# Designing a Two-Helix Binder for a Thioredoxin-like Fold Domain

The target is a bacterial thioredoxin-like fold domain-containing protein.

Target sequence: MKHKVIVRIFALPMVACDPGKTWKAAAEMMARRLKDRYGDAVQVEFVEIFAPESFQYPEILALLQNDQAPPFVTLNGKLIQSGGKLSERAIRTVIEELLTCTNGAKSALETVSLS

Starting binder sequence: PSELEELREAKERVRAEKREQLELAAELLDKAEETTSARARADYERRHEEAYNRLVDLQFEIQRLMAAIAELQ

Structure prediction before any mutation:
Amino acid sequence: MKHKVIVRIFALPMVACDPGKTWKAAAEMMARRLKDRYGDAVQVEFVEIFAPESFQYPEILALLQNDQAPPFVTLNGKLIQSGGKLSERAIRTVIEELLTCTNGAKSALETVSLS
Amino acid sequence: PSELEELREAKERVRAEKREQLELAAELLDKAEETTSARARADYERRHEEAYNRLVDLQFEIQRLMAAIAELQ
Repeated sequence: MKHKVIVRIFALPMVACDPGKTWKAAAEMMARRLKDRYGDAVQVEFVEIFAPESFQYPEILALLQNDQAPPFVTLNGKLIQSGGKLSERAIRTVIEELLTCTNGAKSALETVSLS
Repeated sequence: PSELEELREAKERVRAEKREQLELAAELLDKAEETTSARARADYERRHEEAYNRLVDLQFEIQRLMAAIAELQ
């Protein structure tokens, strides 16, 4: 198995402009599609903002204190998206970059070629 | 004061309360973890849930205020 990309979605319990819709439901739908596309290379986790588990992520709480609006998406701990709607296309682009970057064999081959 | 100035002042009041509630929520979680009394833990957890509900409301309010400020700028 190659390196795993952990997609972590941090959101409030409800979509502010649509109180009948939840961020968790949107995240679960997207997680299904990402799992279908990438299999075991991707793991998707949802963290409800201000719930107890969110306090394990001080960097996310700091974003909220700096007027950044949820939802927040991190890939392997790196923030790639804040605010608006969840963009699966943007998430897929970064997933593919991370999966390519963890292939260190290409870098080693380039170095050997030059020598 | 202008409407924009009033919105900015309201935002700062909400931000200050949000910071206070966040500190309280973190303290309540620490106390819930530290206590050996089941009754005290339940009380800390209940008070944390109250802070959580307030924090969610404050976050929606600050986002509403930010949107209103952006509309006027």

Every structure, contact and binding effect described here was computed; none was measured.

## 1. Leucine 55, glutamine 59 and isoleucine 62

It was through leucine 55 to alanine, glutamine 59 to histidine and isoleucine 62 to valine that the binder was modified, and its predicted affinity for the target fell sharply. Only edits predicted to improve binding were carried forward, so these were dropped. All three positions lie on the binder's second helix. Leu55 had packed against the target's Phe50, Gln59 against its Leu12 and Phe50, and Ile62 had only grazed its Asp67. The candidate could not be placed reliably on the target, so its new contacts are unknown. Alanine's smaller side chain may have left Phe50 poorly covered.

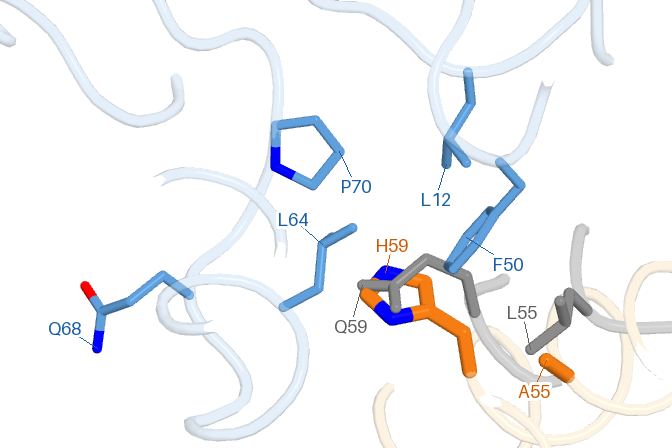
Close-up of glutamine 59 to histidine and leucine 55 to alanine, with old side chains gray, new ones orange and target residues, including Leu12 and Phe50, blue. Here and below, any dashes link polar atoms that lie close in one sampled model; the description keeps to bonds found in a majority of the models.

## 2. Alanine 25 and glutamine 59

The binder with alanine 25 to threonine and glutamine 59 to phenylalanine was expected to bind the target far less avidly than the best design so far. Ala25, on the first helix, had packed against the target's Phe55, while Gln59 had covered Leu12 and Phe50. No dependable arrangement of the complex was predicted, so the contacts cannot say which edit did the harm. One possibility is that the bulkier threonine crowded Phe55.

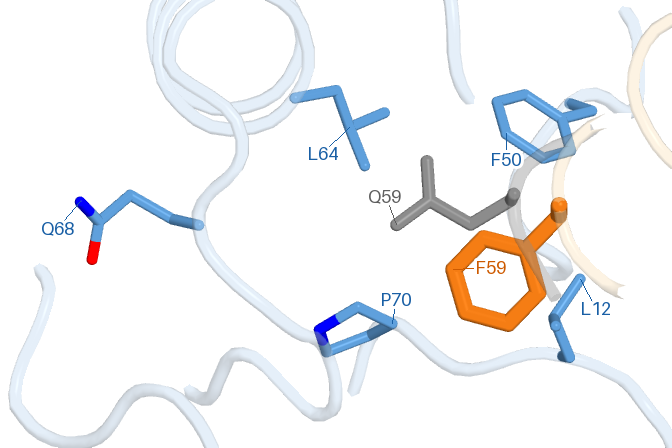
Close-up of glutamine 59 to phenylalanine, with the target's Leu12, Phe50 and Leu64 among the residues drawn.

## 3. Leucine 55, valine 56 and glutamine 63

Binding to the target under leucine 55 to methionine, valine 56 to leucine and glutamine 63 to leucine was predicted to be severely impaired. In the best design so far, these second-helix residues packed against the target's Phe50, Pro13 and Ala69 respectively. All three replacements were hydrophobic, yet the prediction gave no trustworthy position for the altered binder. The contacts therefore leave the result unexplained; hydrophobic character alone was evidently not enough.

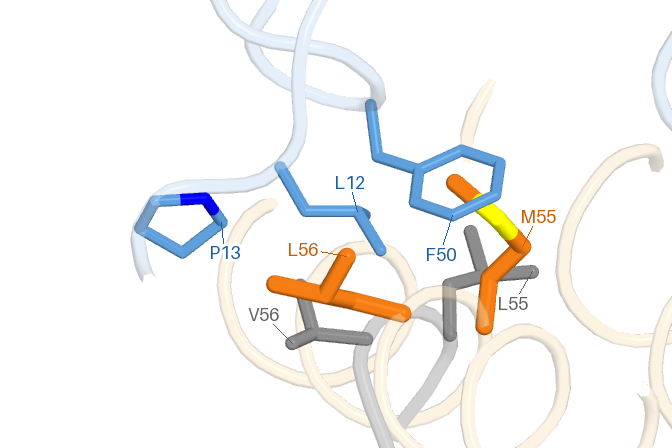
Close-up of valine 56 to leucine and leucine 55 to methionine, laid onto the earlier design's pose, with the target's Leu12, Pro13 and Phe50.

## 4. Lysine 18, tyrosine 52 and isoleucine 62

The variant with lysine 18 to proline, tyrosine 52 to asparagine and isoleucine 62 to leucine was predicted to bind the target much less tightly than the best design so far. On helix 1, Lys18 had hydrogen-bonded to the backbone of the target's Leu64. On helix 2, Tyr52 had hydrogen-bonded to Glu48 and packed against Phe50 and Ala51. The new complex was too uncertain to read contacts from. Asparagine is polar but has no aromatic ring, which may have cost packing at Phe50.

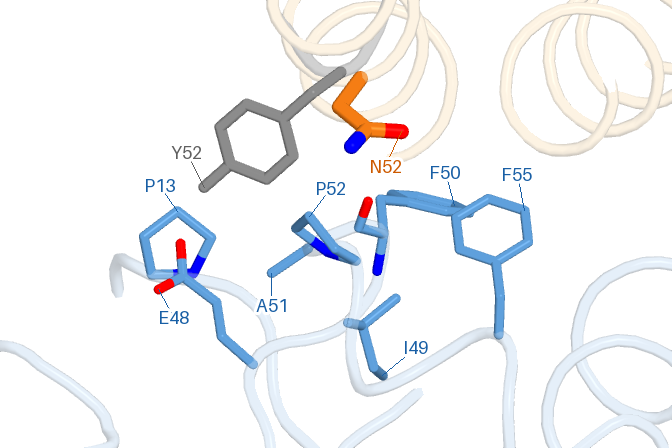
Close-up of tyrosine 52 to asparagine, laid onto the earlier design's pose, with the target's Glu48, Phe50 and Ala51 among the residues drawn.

## 5. Arginine 15 and lysine 18

It was through arginine 15 to phenylalanine and lysine 18 to phenylalanine that the binder was modified, and its predicted affinity for the target dropped by a wide margin. Arg15 had formed a salt bridge with the target's Asp67, and Lys18 a hydrogen bond to the backbone of Leu64. In a different predicted pose, Phe15 packed against Leu61, Leu64 and Gln65, and Phe18 against Phe50, Phe55 and Leu61. The added hydrophobic contact probably did not repay the lost polar contacts and altered pose.

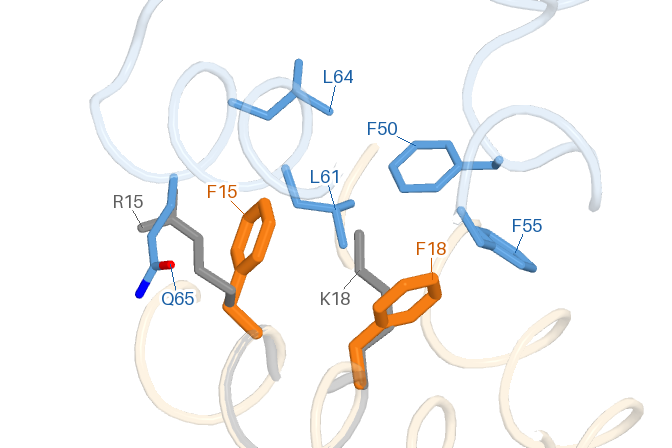
Close-up of arginine 15 and lysine 18, both to phenylalanine, with the old binder laid onto the new pose and the target's Phe50, Phe55, Leu61, Leu64 and Gln65.

## 6. Arginine 15, arginine 19 and methionine 66

The binder with arginine 15 to isoleucine, arginine 19 to histidine and methionine 66 to histidine was expected to bind the target about as avidly as the best design so far, which was kept. Ile15 replaced a salt bridge to the target's Asp67 with packing against the same residue. His19 packed against Gln65 and hydrogen-bonded to its backbone, where Arg19 had made only slight contact. His66 lost Met66's packing against Asp67. The gains at position 19 may have offset the losses elsewhere.

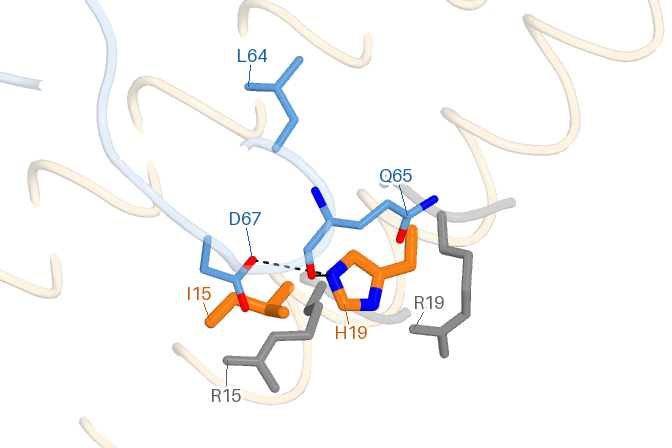
Close-up of arginine 15 to isoleucine and arginine 19 to histidine, with the target's Leu64, Gln65 and Asp67.

## 7. Leucine 22, glutamine 59 and phenylalanine 60

Binding to the target under leucine 22 to glutamate, glutamine 59 to glutamate and phenylalanine 60 to leucine was predicted to be badly impaired. Leu22, on helix 1, had packed against the target's Phe50, Phe55, Leu61 and Gln65; Glu22 kept only a hydrogen bond to Gln65. Glu59 still packed against Leu12 and Phe50 and added Leu64, while Leu60 kept Leu12 but lost Ala16. Lys18 also lost its hydrogen bond to the Leu64 backbone. A charged side chain at position 22 probably suited that hydrophobic patch poorly.

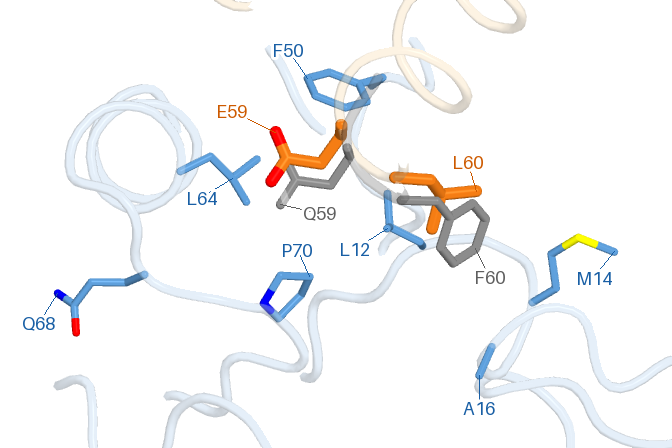
Close-up of glutamine 59 to glutamate and phenylalanine 60 to leucine, with the target's Leu12, Ala16, Phe50 and Leu64 among the residues drawn.

## 8. Leucine 55 and phenylalanine 60

The variant with leucine 55 to phenylalanine and phenylalanine 60 to leucine was predicted to bind the target far less tightly than the best design so far. Leu55 had packed against the target's Phe50, and Phe60 against Leu12 and Ala16. Where the altered side chains would sit remained unresolved, so the two effects cannot be separated. The pair moved aromatic bulk from position 60 to position 55, which may have fitted neither site.

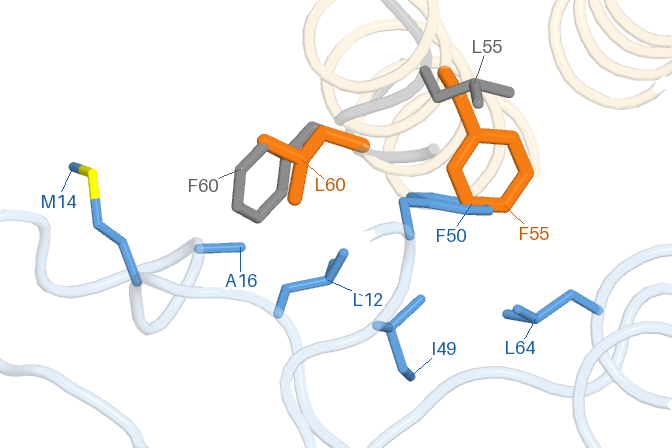
Close-up of phenylalanine 60 to leucine and leucine 55 to phenylalanine, laid onto the earlier design's pose, with the target's Leu12, Ala16 and Phe50 among the residues drawn.

## 9. Leucine 29 and leucine 55

It was through leucine 29 to methionine and leucine 55 to histidine that the binder was modified, and its predicted affinity for the target fell heavily. Leu29, on helix 1, had packed against the target's Pro52 and Phe55, and Leu55 against Phe50. The model did not settle on a credible complex, leaving the new contacts unknown. Histidine's greater polarity may have been a poor match for Phe50.

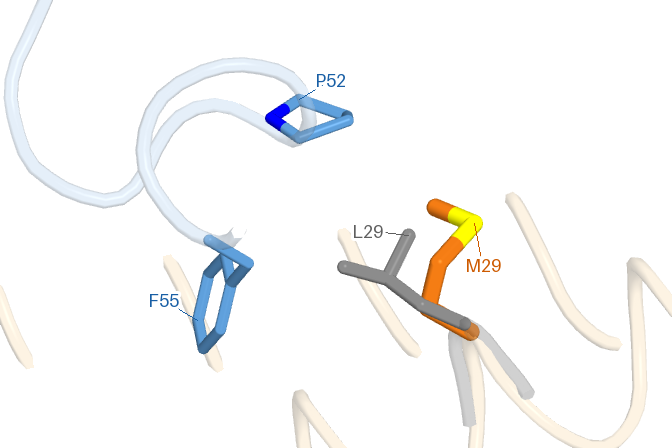
Close-up of leucine 29 to methionine, laid onto the earlier design's pose, with the target's Pro52 and Phe55.

## 10. Leucine 29 and phenylalanine 60

The binder with leucine 29 to glutamate and phenylalanine 60 to tyrosine was expected to bind the target less avidly than the best design so far. Glu29 lost the packing against the target's Pro52 and Phe55. Tyr60 still packed against Leu12 and gained a hydrogen bond to the backbone of Met14, but lost Ala16. Nearby, Val56 gained packing on Phe50, while Ala26 lost Phe55 and His48 lost Pro52. Charged glutamate was probably ill suited to the hydrophobic surface that Leu29 had covered.

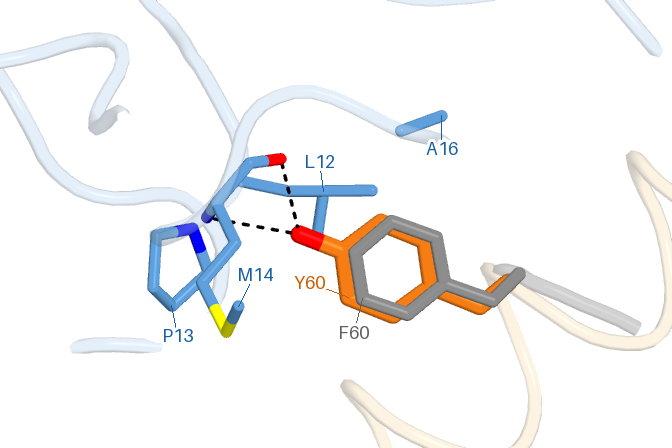
Close-up of phenylalanine 60 to tyrosine, with the target's Leu12, Pro13, Met14 and Ala16.

## 11. Serine 2, alanine 25 and isoleucine 62

Binding to the target under serine 2 to threonine, alanine 25 to glycine and isoleucine 62 to methionine was predicted to be improved. All three edits were carried forward. Position 2 had no steady contact before or after, Gly25 only grazed the target's Phe55, and Met62 touched Asp67 as lightly as Ile62 had. Arg15 gained a hydrogen bond from its own backbone to Gln65, while Val56 lost Pro13. That new bond may have helped, but the contacts do not show which edit mattered.

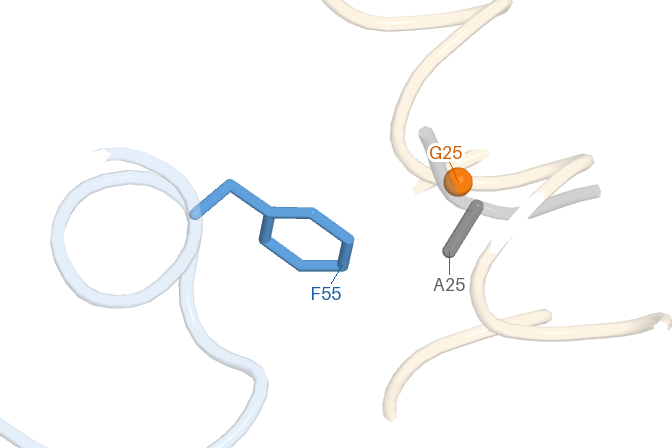
Close-up of alanine 25 to glycine, with the target's Phe55.

## 12. Alanine 26, leucine 29 and phenylalanine 60

The variant with alanine 26 to leucine, leucine 29 to glycine and phenylalanine 60 to methionine was predicted to bind the target far less tightly than the best design so far. Leu26 still packed against the target's Phe55, but Gly29 lost Pro52 and Phe55, and Met60 made only slight contact with Leu12 and Ala16. Val56 gained Pro13 and Phe50, and Gln59 gained Leu64. Against that, Arg15 lost its backbone's bond to Gln65, Leu22 lost Phe50 and Tyr52 lost its packing on Glu48. Glycine, with no side chain to pack, probably left a gap at position 29.

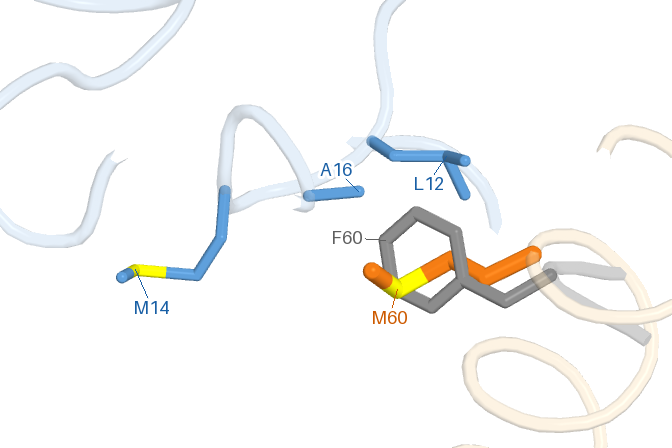
Close-up of phenylalanine 60 to methionine, with the target's Leu12, Met14 and Ala16.

## 13. Tyrosine 52, phenylalanine 60 and methionine 62

It was through tyrosine 52 to valine, phenylalanine 60 to methionine and methionine 62 to leucine that the binder was modified, and its predicted affinity for the target fell. Val52 kept packing against the target's Phe50 but lost Ala51 and both the hydrogen bond and packing at Glu48. Met60 exchanged Leu12 and Ala16 for Met14, and Leu62 still only grazed Asp67. Elsewhere, Val56 regained Pro13, Leu22 lost Leu61, and Arg15 bonded to Gln65's backbone through its side chain instead of bonding to Gln65 through its own backbone. Nonpolar valine could not replace tyrosine's hydrogen bond, a likely part of the cost.

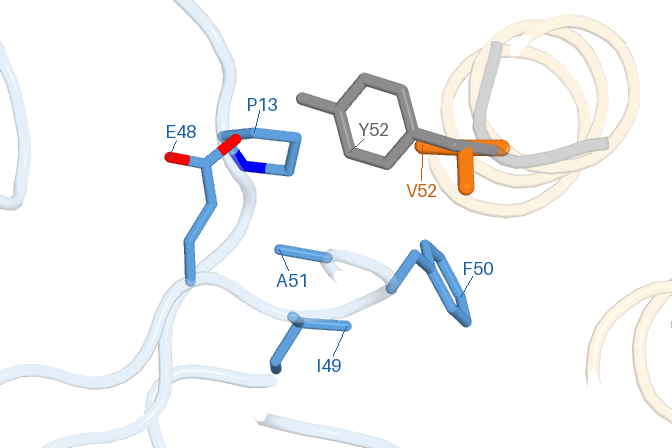
Close-up of tyrosine 52 to valine, with the target's Glu48, Phe50 and Ala51 among the residues drawn.

## 14. Histidine 48 and tyrosine 52

The binder with histidine 48 to proline and tyrosine 52 to glutamine was expected to bind the target less avidly than the best design so far. Pro48 lost His48's packing against the target's Pro52. Gln52 kept the hydrogen bond to Glu48 and the packing on Phe50 and Ala51, but no longer packed against Glu48. Arg15 and Lys18 gained contacts with Gln65, while Gln63 lost Ala69. Glutamine's lack of an aromatic ring may have weakened the site even with its hydrogen bond intact.

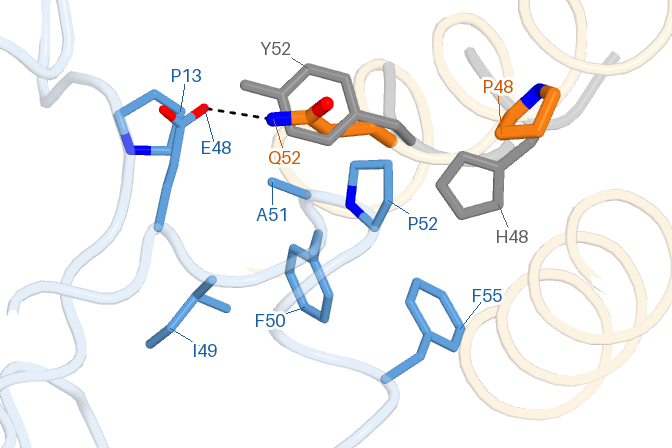
Close-up of tyrosine 52 to glutamine and histidine 48 to proline, with the target's Glu48, Phe50, Ala51 and Pro52 among the residues drawn.

## 15. Lysine 18 and arginine 47

Binding to the target under lysine 18 to glutamine and arginine 47 to glutamine was predicted to be improved, and both edits joined the three already carried forward. Gln18 gave up Lys18's hydrogen bond to the backbone of the target's Leu64 and formed one with Gln65. Position 47 had no steady contact before or after. Arg15 and Arg19 also gained hydrogen bonds at Gln65, although Leu22 no longer packed there. An uncharged, polar side chain at position 18 probably suited polar Gln65.

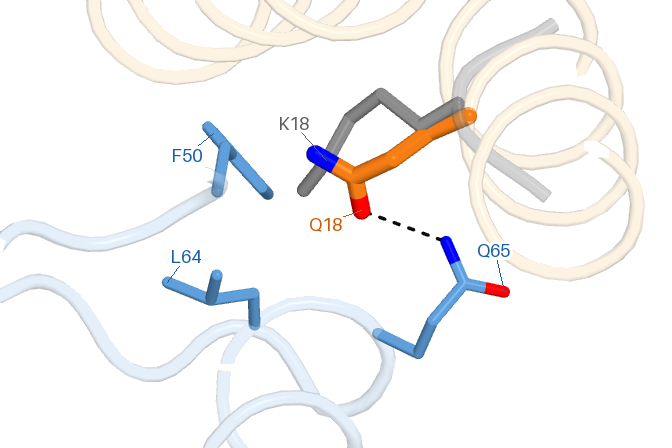
Close-up of lysine 18 to glutamine, with the target's Phe50, Leu64 and Gln65.

## 16. Leucine 55, glutamine 59 and glutamine 63

The variant with leucine 55 to tyrosine, glutamine 59 to glutamate and glutamine 63 to leucine was predicted to bind the target less tightly than the best design so far. Tyr55 packed against the target's Leu12 and Phe50, Glu59 exchanged Phe50 for Val15, and Leu63 lost Ala69. The pose shifted: Arg19 gained a salt bridge with Asp67, but Lys11 lost its own, and Arg15 lost both hydrogen bonds at Gln65. Tyrosine's larger side chain may have helped to force the shift.

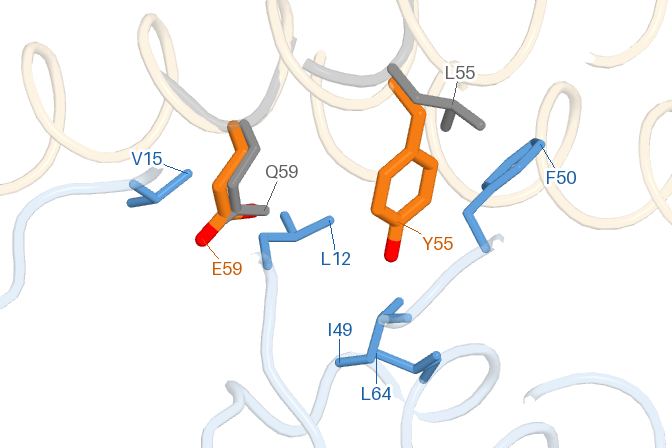
Close-up of glutamine 59 to glutamate and leucine 55 to tyrosine, with the old binder laid onto the new pose and the target's Leu12, Val15 and Phe50 among the residues drawn.

## 17. Leucine 22 and leucine 55

It was through leucine 22 to proline and leucine 55 to phenylalanine that the binder was modified, and its predicted affinity for the target fell steeply. Leu22 had packed against the target's Phe50, Phe55 and Leu61, and Leu55 against Phe50. No reliable complex emerged, so the separate effects stay hidden. Proline's smaller side chain may have covered the hydrophobic patch less well.

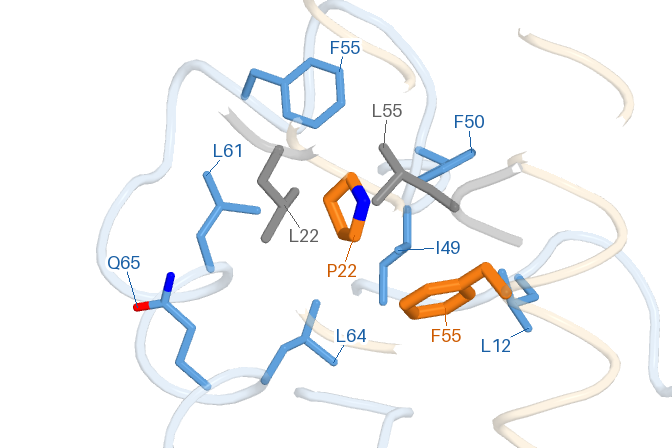
Close-up of leucine 22 to proline and leucine 55 to phenylalanine, with the target's Phe50, Phe55 and Leu61 among the residues drawn.

## 18. Glutamine 18, tyrosine 52 and leucine 55

The binder with glutamine 18 to alanine, tyrosine 52 to phenylalanine and leucine 55 to arginine was expected to bind the target far less avidly than the best design so far. Gln18 had hydrogen-bonded to the target's Gln65, Tyr52 had bonded to Glu48 while packing around it, and Leu55 had packed against Phe50. The predicted placement was too doubtful to show what replaced these contacts. Putting charged arginine opposite Phe50 may have been costly.

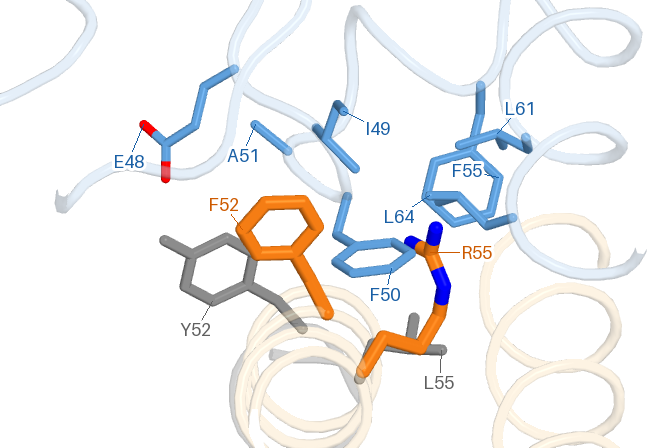
Close-up of tyrosine 52 to phenylalanine and leucine 55 to arginine, laid onto the earlier design's pose, with the target's Glu48 and Phe50 among the residues drawn.

## 19. Glutamine 18, histidine 48 and glutamate 50

Binding to the target under glutamine 18 to methionine, histidine 48 to phenylalanine and glutamate 50 to valine was predicted to be preserved, with no clear gain, so the edits were not adopted. Met18 lost the hydrogen bond to the target's Gln65 and made only light contacts. Phe48 packed against Pro52 and Phe55 as His48 had, and position 50 had no steady contact either way. Leu22 gained Gln65 but lost Leu61. Both residues tried at position 48 here are aromatic, which may explain why that contact survived.

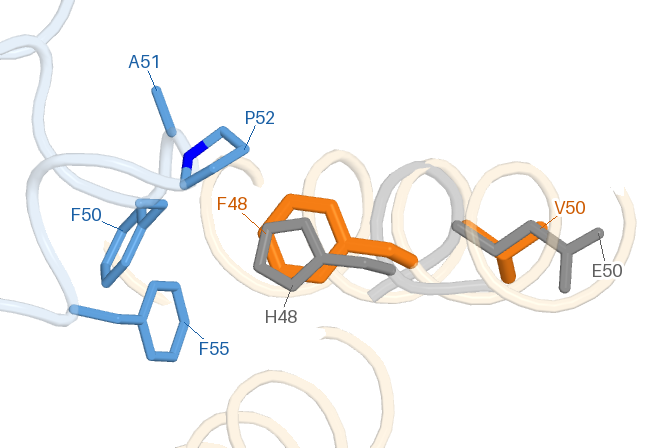
Close-up of histidine 48 to phenylalanine and glutamate 50 to valine, with the target's Phe50, Ala51, Pro52 and Phe55.

## The final design

The best design overall was the one reached with candidate 15. It carried threonine 2, glutamine 18, glycine 25, glutamine 47 and methionine 62, and was predicted to bind far more tightly than the starting design.

Final binder sequence: PTELEELREAKERVRAEQREQLELGAELLDKAEETTSARARADYERQHEEAYNRLVDLQFEMQRLMAAIAELQ

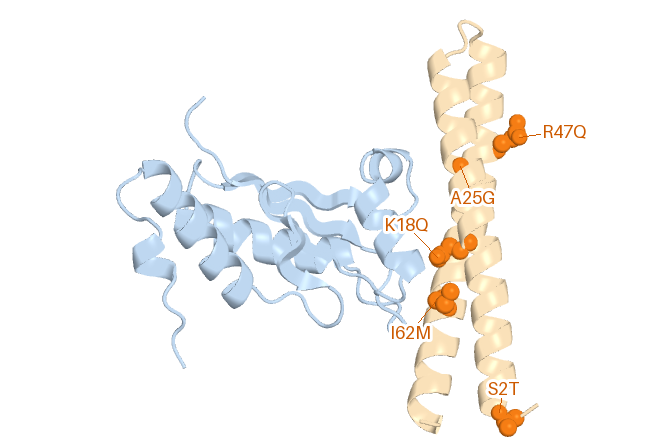
The whole final complex, with the target pale blue, the binder pale orange and the side chains that differ from the start shown as orange spheres.

## What this target wants from a binder

The predictions favor a hydrophobic core with polar contacts along one edge. On helix 1, Leu22 and Leu29 cover the target's Phe50, Phe55, Leu61 and Pro52. Glutamate did poorly at both positions, as did proline at 22 and glycine or methionine at 29. On helix 2, Leu55 meets Phe50, and none of its smaller, larger, polar or charged replacements was predicted to help. Phe60 was likewise better kept than exchanged for leucine, methionine or tyrosine. These edits always came in company, so the cost of each alone is uncertain.

Tyr52 combines an aromatic ring with a hydrogen bond to Glu48. Replacements that lacked one or the other all appeared in weaker candidates. Position 48 seems to accept histidine or phenylalanine, while Gln59 had no successful substitute.

At the polar edge, Lys11 and Arg15 pair with Asp67, and glutamine at 18 reaches Gln65. This edge looks more forgiving: isoleucine at 15 and methionine at 18 each appeared in candidates predicted to hold level. Phenylalanine at both positions together did not. Near Phe55, position 25 favored small glycine over threonine, again only in combination.

The predictions therefore favor keeping the hydrophobic core and Tyr52, adjusting the polar edge cautiously, and avoiding charge against the Phe50 and Phe55 patch.